Shaping a nanobody to fit glutaredoxin

The site on glutaredoxin posed a problem of mixed chemistry. Its helices, strands and loop placed oily side chains beside charged and polar ones, so a nanobody had to cover nonpolar surface without stranding groups that would otherwise bond to water. All structures and outcomes here were model predictions, and experiments might show different effects.

The target sequence was: METIDKIKQQIAENTILLYMKGSPKLPSCGFSSQASQALMACGEKFAYVDILQNPDIRAELPKYAQWPTFPQLWVEGELIGGCDIILEMFQKGELQPLIKEAAARNEGDAE

The starting nanobody was: QVQLVESGGGLVQPGRSLRLSCAASGYDISRKIIAWYRQAPGKQRELVASINRYGYSHYADSVKGRFTISRDNGKNTVYLQMNSLKPEDTAVYYCNVLATNYWGQGTQVTVSS

Predicted complex (target, then binder):
Amino acid sequence: METIDKIKQQIAENTILLYMKGSPKLPSCGFSSQASQALMACGEKFAYVDILQNPDIRAELPKYAQWPTFPQLWVEGELIGGCDIILEMFQKGELQPLIKEAAARNEGDAE
Amino acid sequence: QVQLVESGGGLVQPGRSLRLSCAASGYDISRKIIAWYRQAPGKQRELVASINRYGYSHYADSVKGRFTISRDNGKNTVYLQMNSLKPEDTAVYYCNVLATNYWGQGTQVTVSS
């Protein structure tokens, strides 16, 4: 499977997906730590990909997304942004409703 | 046919302002991140600003505080307000729908005394 096809599949199959350095339990950089903490505080399950354990994805995702940095938050197949955008939306109280609405739509679509 | 058409470029003196527009047709951009890139001669294309579907923006450090990206989904258009222009802002400016092949043809911005 080509790396680009793997990325497309991950984004399509996971309603809420965070590409990060490390894991939410053990983040490997401050930006990934802050982003994952903000996302965890939203109270919905999300998938993650540790790009340090996936060097092919680390190399290809910035080209595919045309977004040069990590972390990257993807919701319902669309890039939301990186750490600065995630934190700003969280601080303004707008990240949690976005996340909860996406989770609710995914459950409704499962019918 | 998907088209992105940039406009608003030109020759201006340092310290002046320009407003760029990126009008999309054949593609609804309302749920997409739209970005402005620029490319100076001999340099790689670089991200200048982006705006997500919720109106949250990201800026390169070199333009933060001077440039403002905005969107008008009703007109299927994204804008870049460029204030306090400097000679190093001289470049061709492109708009792009992130994670797609949709690019405009570019508009030239030249800042020169």
């Amino acid at each position: 499977m080509e790396t680009i096809d793997k990325i497309k599949q991950q984004i399509a199959e996971n309603t809420i997906l965070l590409y990060m350095k490390g894991s939410p339990k053990l983040p490997s950089c401050g930006f990934s730590s802050q982003a994952s903490q903000a996302l965890m505080a939203c109270g919905e399950k999300f998938a993650y990909v540790d790009i340090l354990q996936n060097p092919d994805i680390r190399a290809e995702l910035p080209k595919y997304a045309q977004w040069p940095t990590f972390p990257q938050l993807w919701v319902e197949g669309e890039l939301i942004g990186g750490c600065d955008i995630i934190l700003e939306m969280f601080q303004k109280g707008e990240l949690q409703p976005l996340i909860k609405e996406a989770a609710a739509r995914n459950e409704g679509d499962a019918e | 046919q998907v088209q992105l058409v940039e406009s608003g470029g030109g020759l201006v003196q340092p310290g002046r302002s320009l407003r760029l527009s990126c009008a999309a047709s054949g593609y609804d951009i309302s749920r997409k991140i739209i970005a402005w890139y620029r490319q100076a001669p001999g340099k790689q294309r670089e991200l200048v600003a982006s705006i997500n579907r919720y109106g949250y923006s990201h800026y390169a450090d070199s333009v933060k505080g001077r440039f403002t990206i905005s969107r008008d989904n009703g007109k299927n258009t994204v804008y870049l307000q460029m204030n306090s222009l400097k000679p190093e802002d001289t470049a061709v400016y492109y708009c792009n729908v992130l994670a797609t092949n949709y690019w405009g043809q570019g508009t030239q911005v030249t800042v020169s005394s």

Numbering ran sequentially along each chain, without an antibody scheme. Every substitution was in the binder, and each round was compared with the working design, the best so far.

Round one combined R to W at position 31 in CDR1 with N to L at position 52 in CDR2, and predicted binding was reduced. Both added nonpolar surface, but neither the start nor the variant could be placed reliably on the target, so contacts offered no explanation. The pair was dropped.

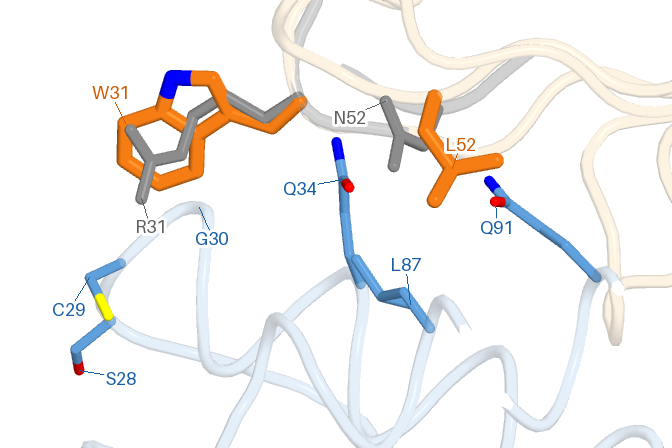
R to W at 31 and N to L at 52 near target C29, Q34 and L87, with the old binder laid onto the new pose, old side chains gray, new ones orange and target residues blue. Only one of the repeated predictions is pictured each time, with dashes for its possible hydrogen bonds; the text counts only contacts that most of the models share.

Round two tried I to Y at position 33 in CDR1 and Y to I at position 56 in CDR2, and the predicted effect was negative. One loop gained a ring and the other lost one, but the binding mode remained uncertain. The starting design stayed in place.

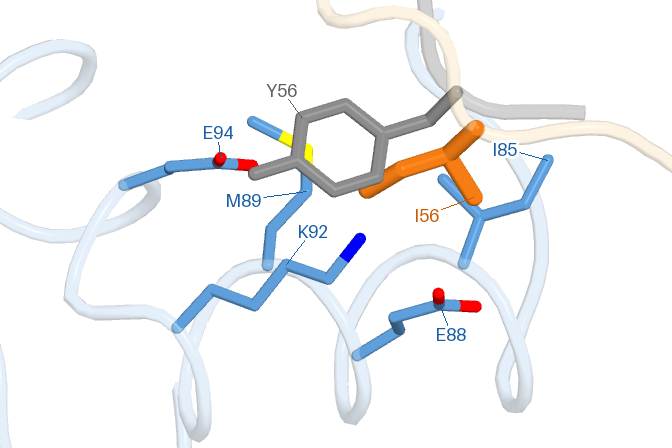
Y to I at 56, with target I85, E88 and M89.

In round three, Y to F at position 54 in CDR2 and L to A at position 98 in CDR3 were predicted to be advantageous. A credible pose emerged, with binder F54 against target I80, M89 and L98, and binder A98 grazing target A65 and Q66. Losing a hydroxyl plausibly suited that oily patch, while alanine may have relieved crowding. Neither could be credited alone, and both entered the working design.

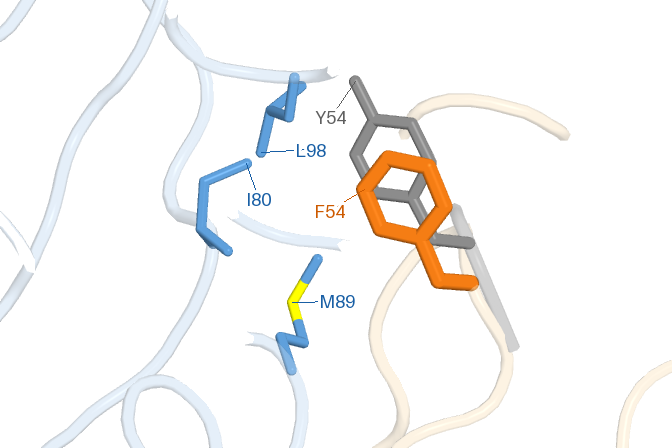
Y to F at 54, with target I80, M89 and L98.

With R to V at position 53 in CDR2 and A to V at position 98, round four saw computed binding go down. Binder R53 had only brushed target I80 and L98, and A98 was similarly peripheral. Those light contacts did little to explain why the pose became uncertain, and both substitutions were discarded.

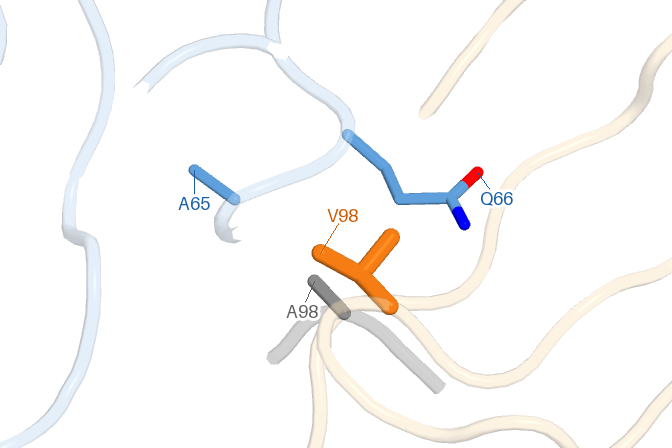
A to V at 98, with target A65 and Q66.

Round five paired K to L at position 32 in CDR1 with N to S at position 52, and predicted binding was sharply reduced. Binder K32 had formed a salt bridge with target E78, and binder N52 a hydrogen bond to the backbone of target I80. Leucine carried no charge, and serine may have been too short to reach. No dependable pose remained, and neither was kept.

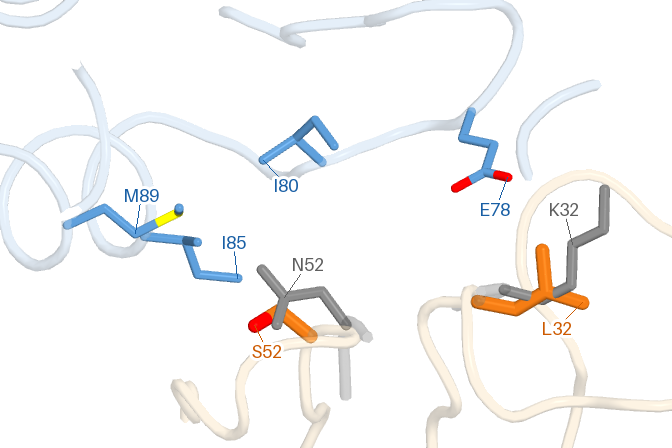
N to S at 52 and K to L at 32, with target E78, I80, I85 and M89.

Round six, S to K at position 50 in CDR2 and F to H at position 54, was predicted to be highly damaging. Binder S50 had rested against target W67, where a long, charged lysine might not fit, and histidine brought polarity to the oily patch under F54. The variant lacked a reliable pose and was set aside.

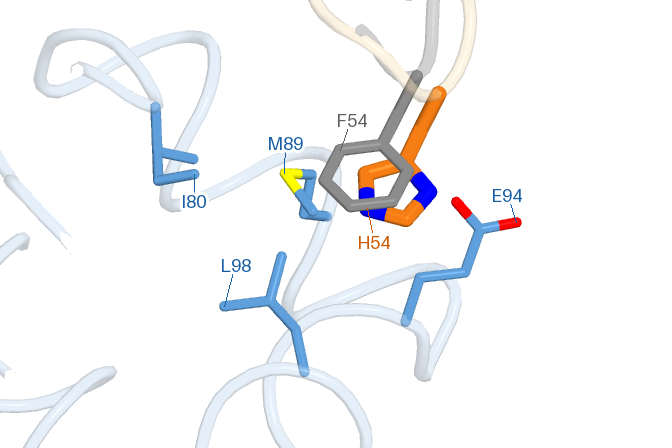
F to H at 54, with target I80, M89, E94 and L98.

Round seven made Y to L at position 56 and S to R at position 57, both in CDR2, and computed binding went far down. Binder Y56 had lain across target I85, E88 and M89 and hydrogen-bonded to target E94, while S57 had only skimmed target I85. Leucine offered neither ring nor hydroxyl, a likely cost, though arginine may have contributed. The pose became doubtful, and the pair was dropped.

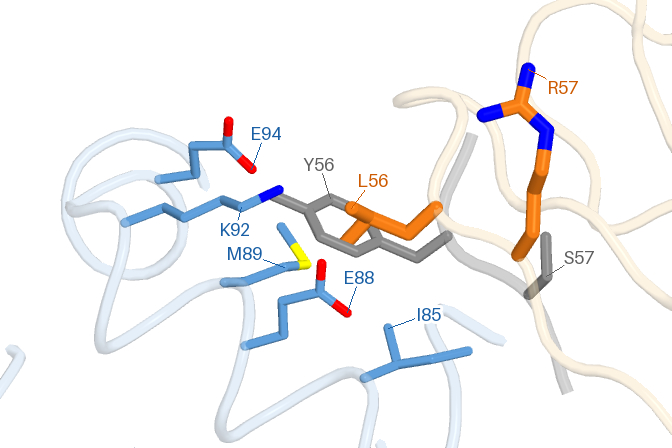
Y to L at 56 and S to R at 57, with target I85, E88, M89 and E94.

After N to V at position 52 and A to W at position 99 in CDR3, the round eight variant was predicted to bind much more weakly. Valine could not supply the side-chain hydrogen bond to target I80. Binder A99 had nestled against target Y64, backbone bonded to backbone, an approach that tryptophan might obstruct. No convincing pose was found, and the working design stood.

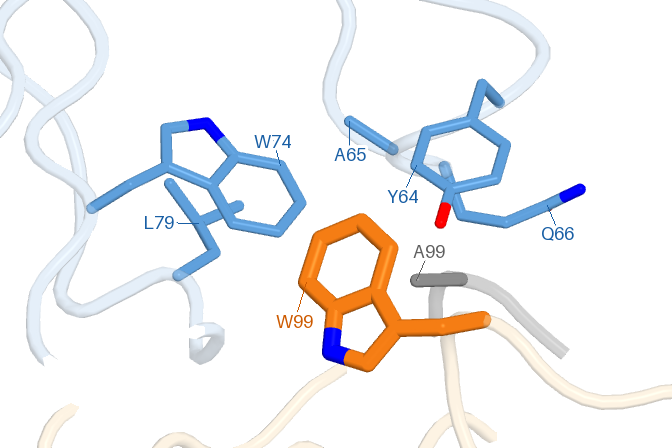
A to W at 99, with target Y64, A65, Q66 and W74.

Round nine brought R to Y at position 53 and S to N at position 57, with a strongly negative predicted effect. Both original residues had only fringe contacts, which did not account for so large a loss or for the uncertain pose. Neither substitution went forward.

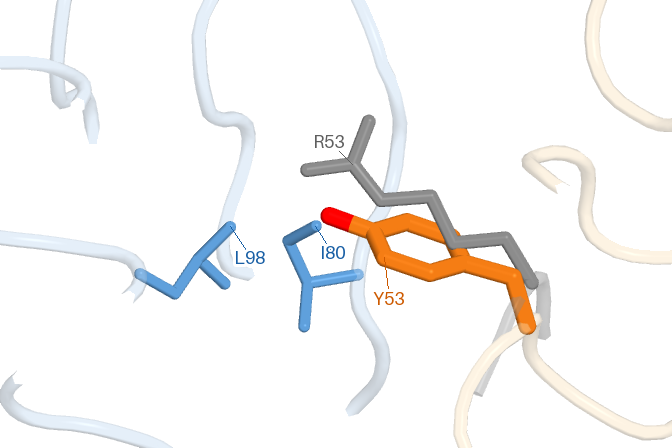
R to Y at 53, with target I80 and L98.

In round ten, K to T at position 32 and S to T at position 50 were predicted to be tolerated, with binding about unchanged. Binder T32 made no lasting contact, T50 still lay against target W67, and binder N96 newly met target Q66. The salt bridge to target E78 thus appeared dispensable, at least in this combination. With no clear gain, the pair was not adopted.

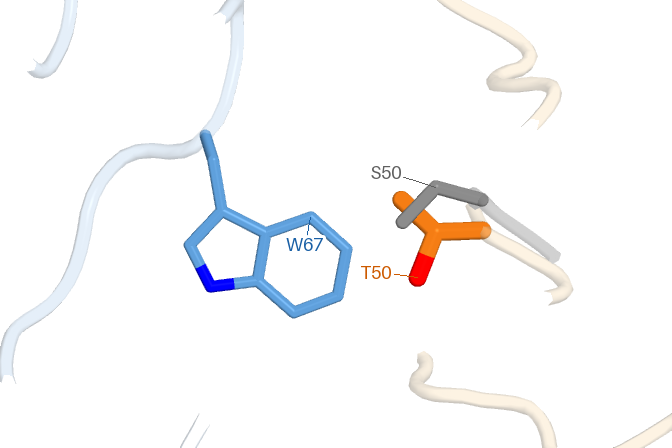
S to T at 50, with target W67.

Round eleven tested S to E at position 50 and F to W at position 54, and predicted binding was greatly reduced. Glutamate, like lysine earlier, put length and charge where small hydroxyl residues had sat against target W67. Tryptophan may also have outgrown the patch at target I80, M89 and L98. The pose was unresolved, and both were discarded.

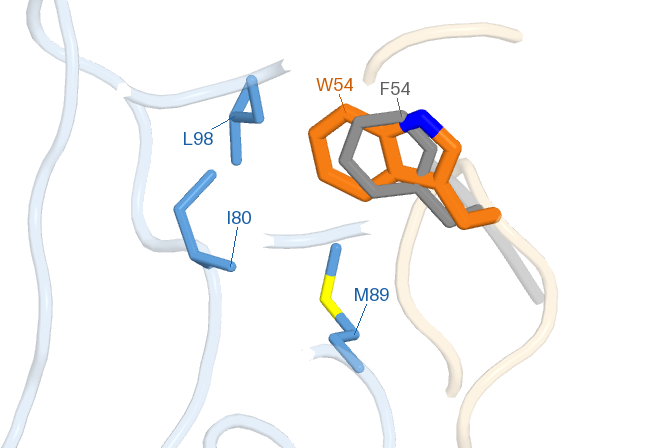
F to W at 54, with target I80, M89 and L98.

Round twelve made only A to Y at position 99, which was predicted to be damaging. The pose that had held alanine against target Y64 gave way to an uncertain one. As with tryptophan, a large ring probably kept the two backbones apart, and here no second substitution shared the blame. Alanine stayed.

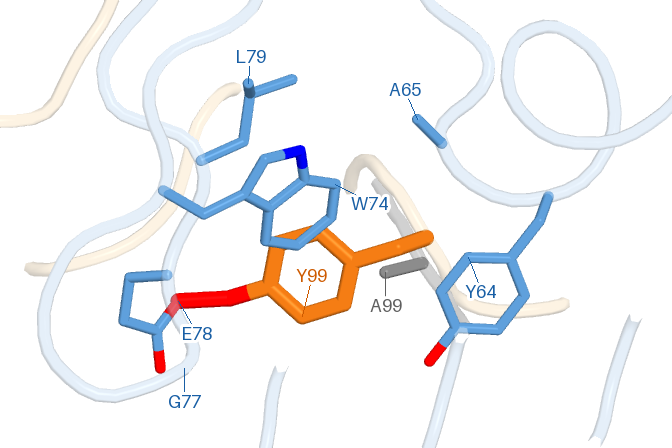
A to Y at 99, with target Y64, A65, W74 and L79.

For round thirteen, F to V at position 54 and Y to K at position 56, computed binding went steeply down. Both rings that had covered target M89 were gone, along with any reliable pose. Lysine might have paired with target E88 or E94, but any such attraction apparently could not make up for the lost packing. Neither was retained.

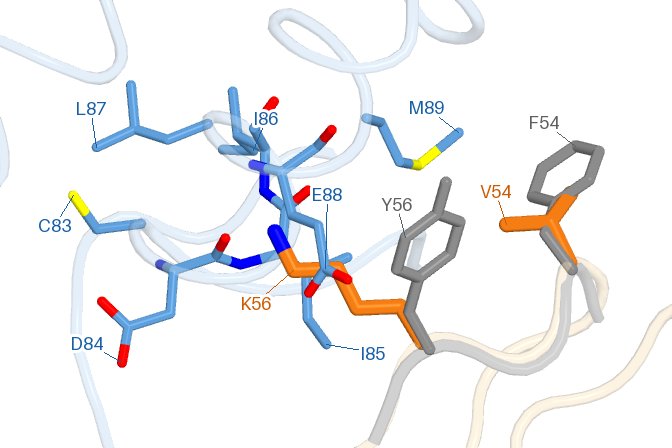
Y to K at 56 and F to V at 54 near target I85, E88 and M89, with the variant laid onto the earlier design's pose.

Round fourteen joined R to N at position 31 with Y to R at position 56, and the variant was predicted to bind more weakly. Binder R31 had merely grazed target E78, so losing the tyrosine's packing and its hydrogen bond to target E94 seemed the likelier cause. The pose was again doubtful, and the working design was unaltered.

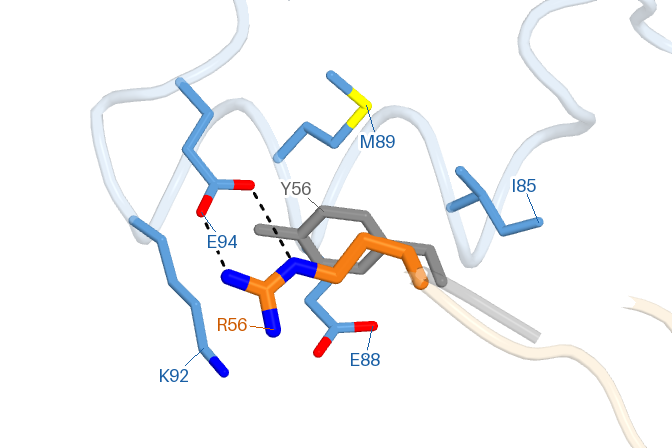
Y to R at 56, with target I85, E88, M89 and E94.

Round fifteen made only I to M at position 33, and predicted binding was greatly improved. Methionine lay against target W67 and L79, just as isoleucine had, but binder H58 now packed against target D84 and hydrogen-bonded to it. The flexible, unbranched side chain may have let the surfaces settle closer. M33 joined the working design.

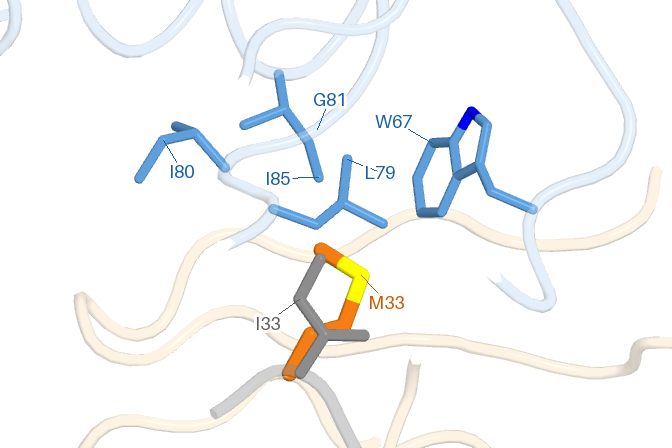
I to M at 33, with target W67, L79, I80 and I85.

In round sixteen, R to K at position 31 and N to G at position 101 in CDR3 had a positive predicted effect. Binder K31 brushed target E78 as arginine had, while G101 lightly met target Q66, where asparagine had made no stable contact. The backbones of binder A99 and T100 gained hydrogen bonds to target Q66. Glycine may have freed the loop to turn, though its effect was not isolated. Both were kept.

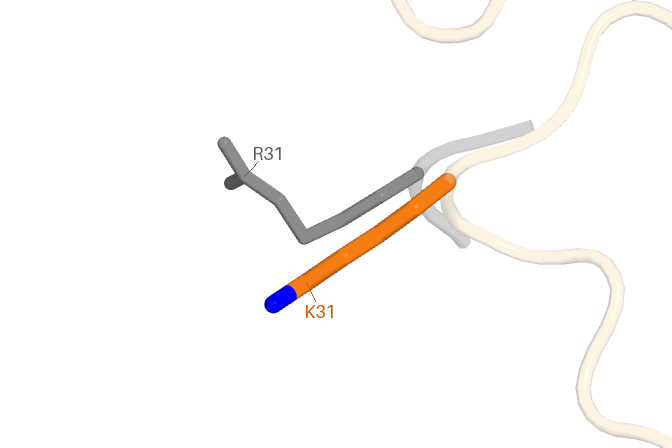
R to K at 31, with no target residue close enough to be drawn.

That variant was the overall best, carrying K31, M33, F54, A98 and G101. It had a confidently modelled interface and was predicted to bind far more tightly than the start.

Its sequence was: QVQLVESGGGLVQPGRSLRLSCAASGYDISKKMIAWYRQAPGKQRELVASINRFGYSHYADSVKGRFTISRDNGKNTVYLQMNSLKPEDTAVYYCNVAATGYWGQGTQVTVSS

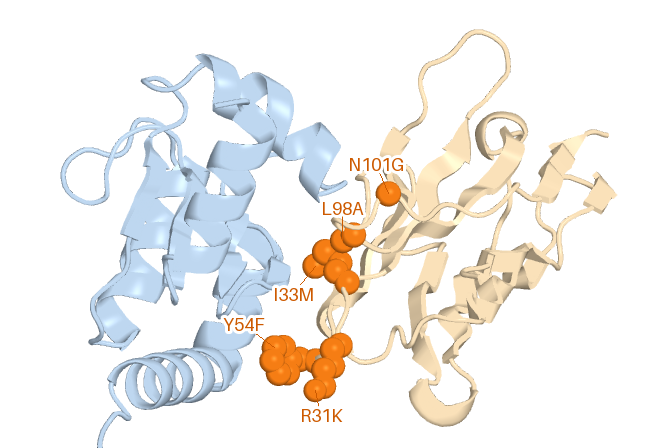
The whole final complex, with the target pale blue, the binder pale orange and side chains that differ from the start as orange spheres.

The predictions favored a flexible nonpolar side chain at binder position 33, against target W67 and L79, and a small one at 99, where the CDR3 backbone bonded to target A65 and Q66. These preferences had the clearest support, coming from single substitutions. Paired substitutions pointed to phenylalanine at 54 against target M89 and L98, tyrosine at 56 across the target helix from I85 to K92 with a hydrogen bond to E94, asparagine at 52 for the backbone of target I80, and serine or threonine at 50. Binder H58 supplied a partner for target D84, and framework Y37, L47 and W103 met the target loop at Q66 and P68.

The predictions argued against large rings at binder position 99 and, less directly, against charge at 50 and replacing the aromatics at 54 and 56. On the whole they favored nonpolar side chains of well-matched size, with room left for hydrogen bonds to form around them.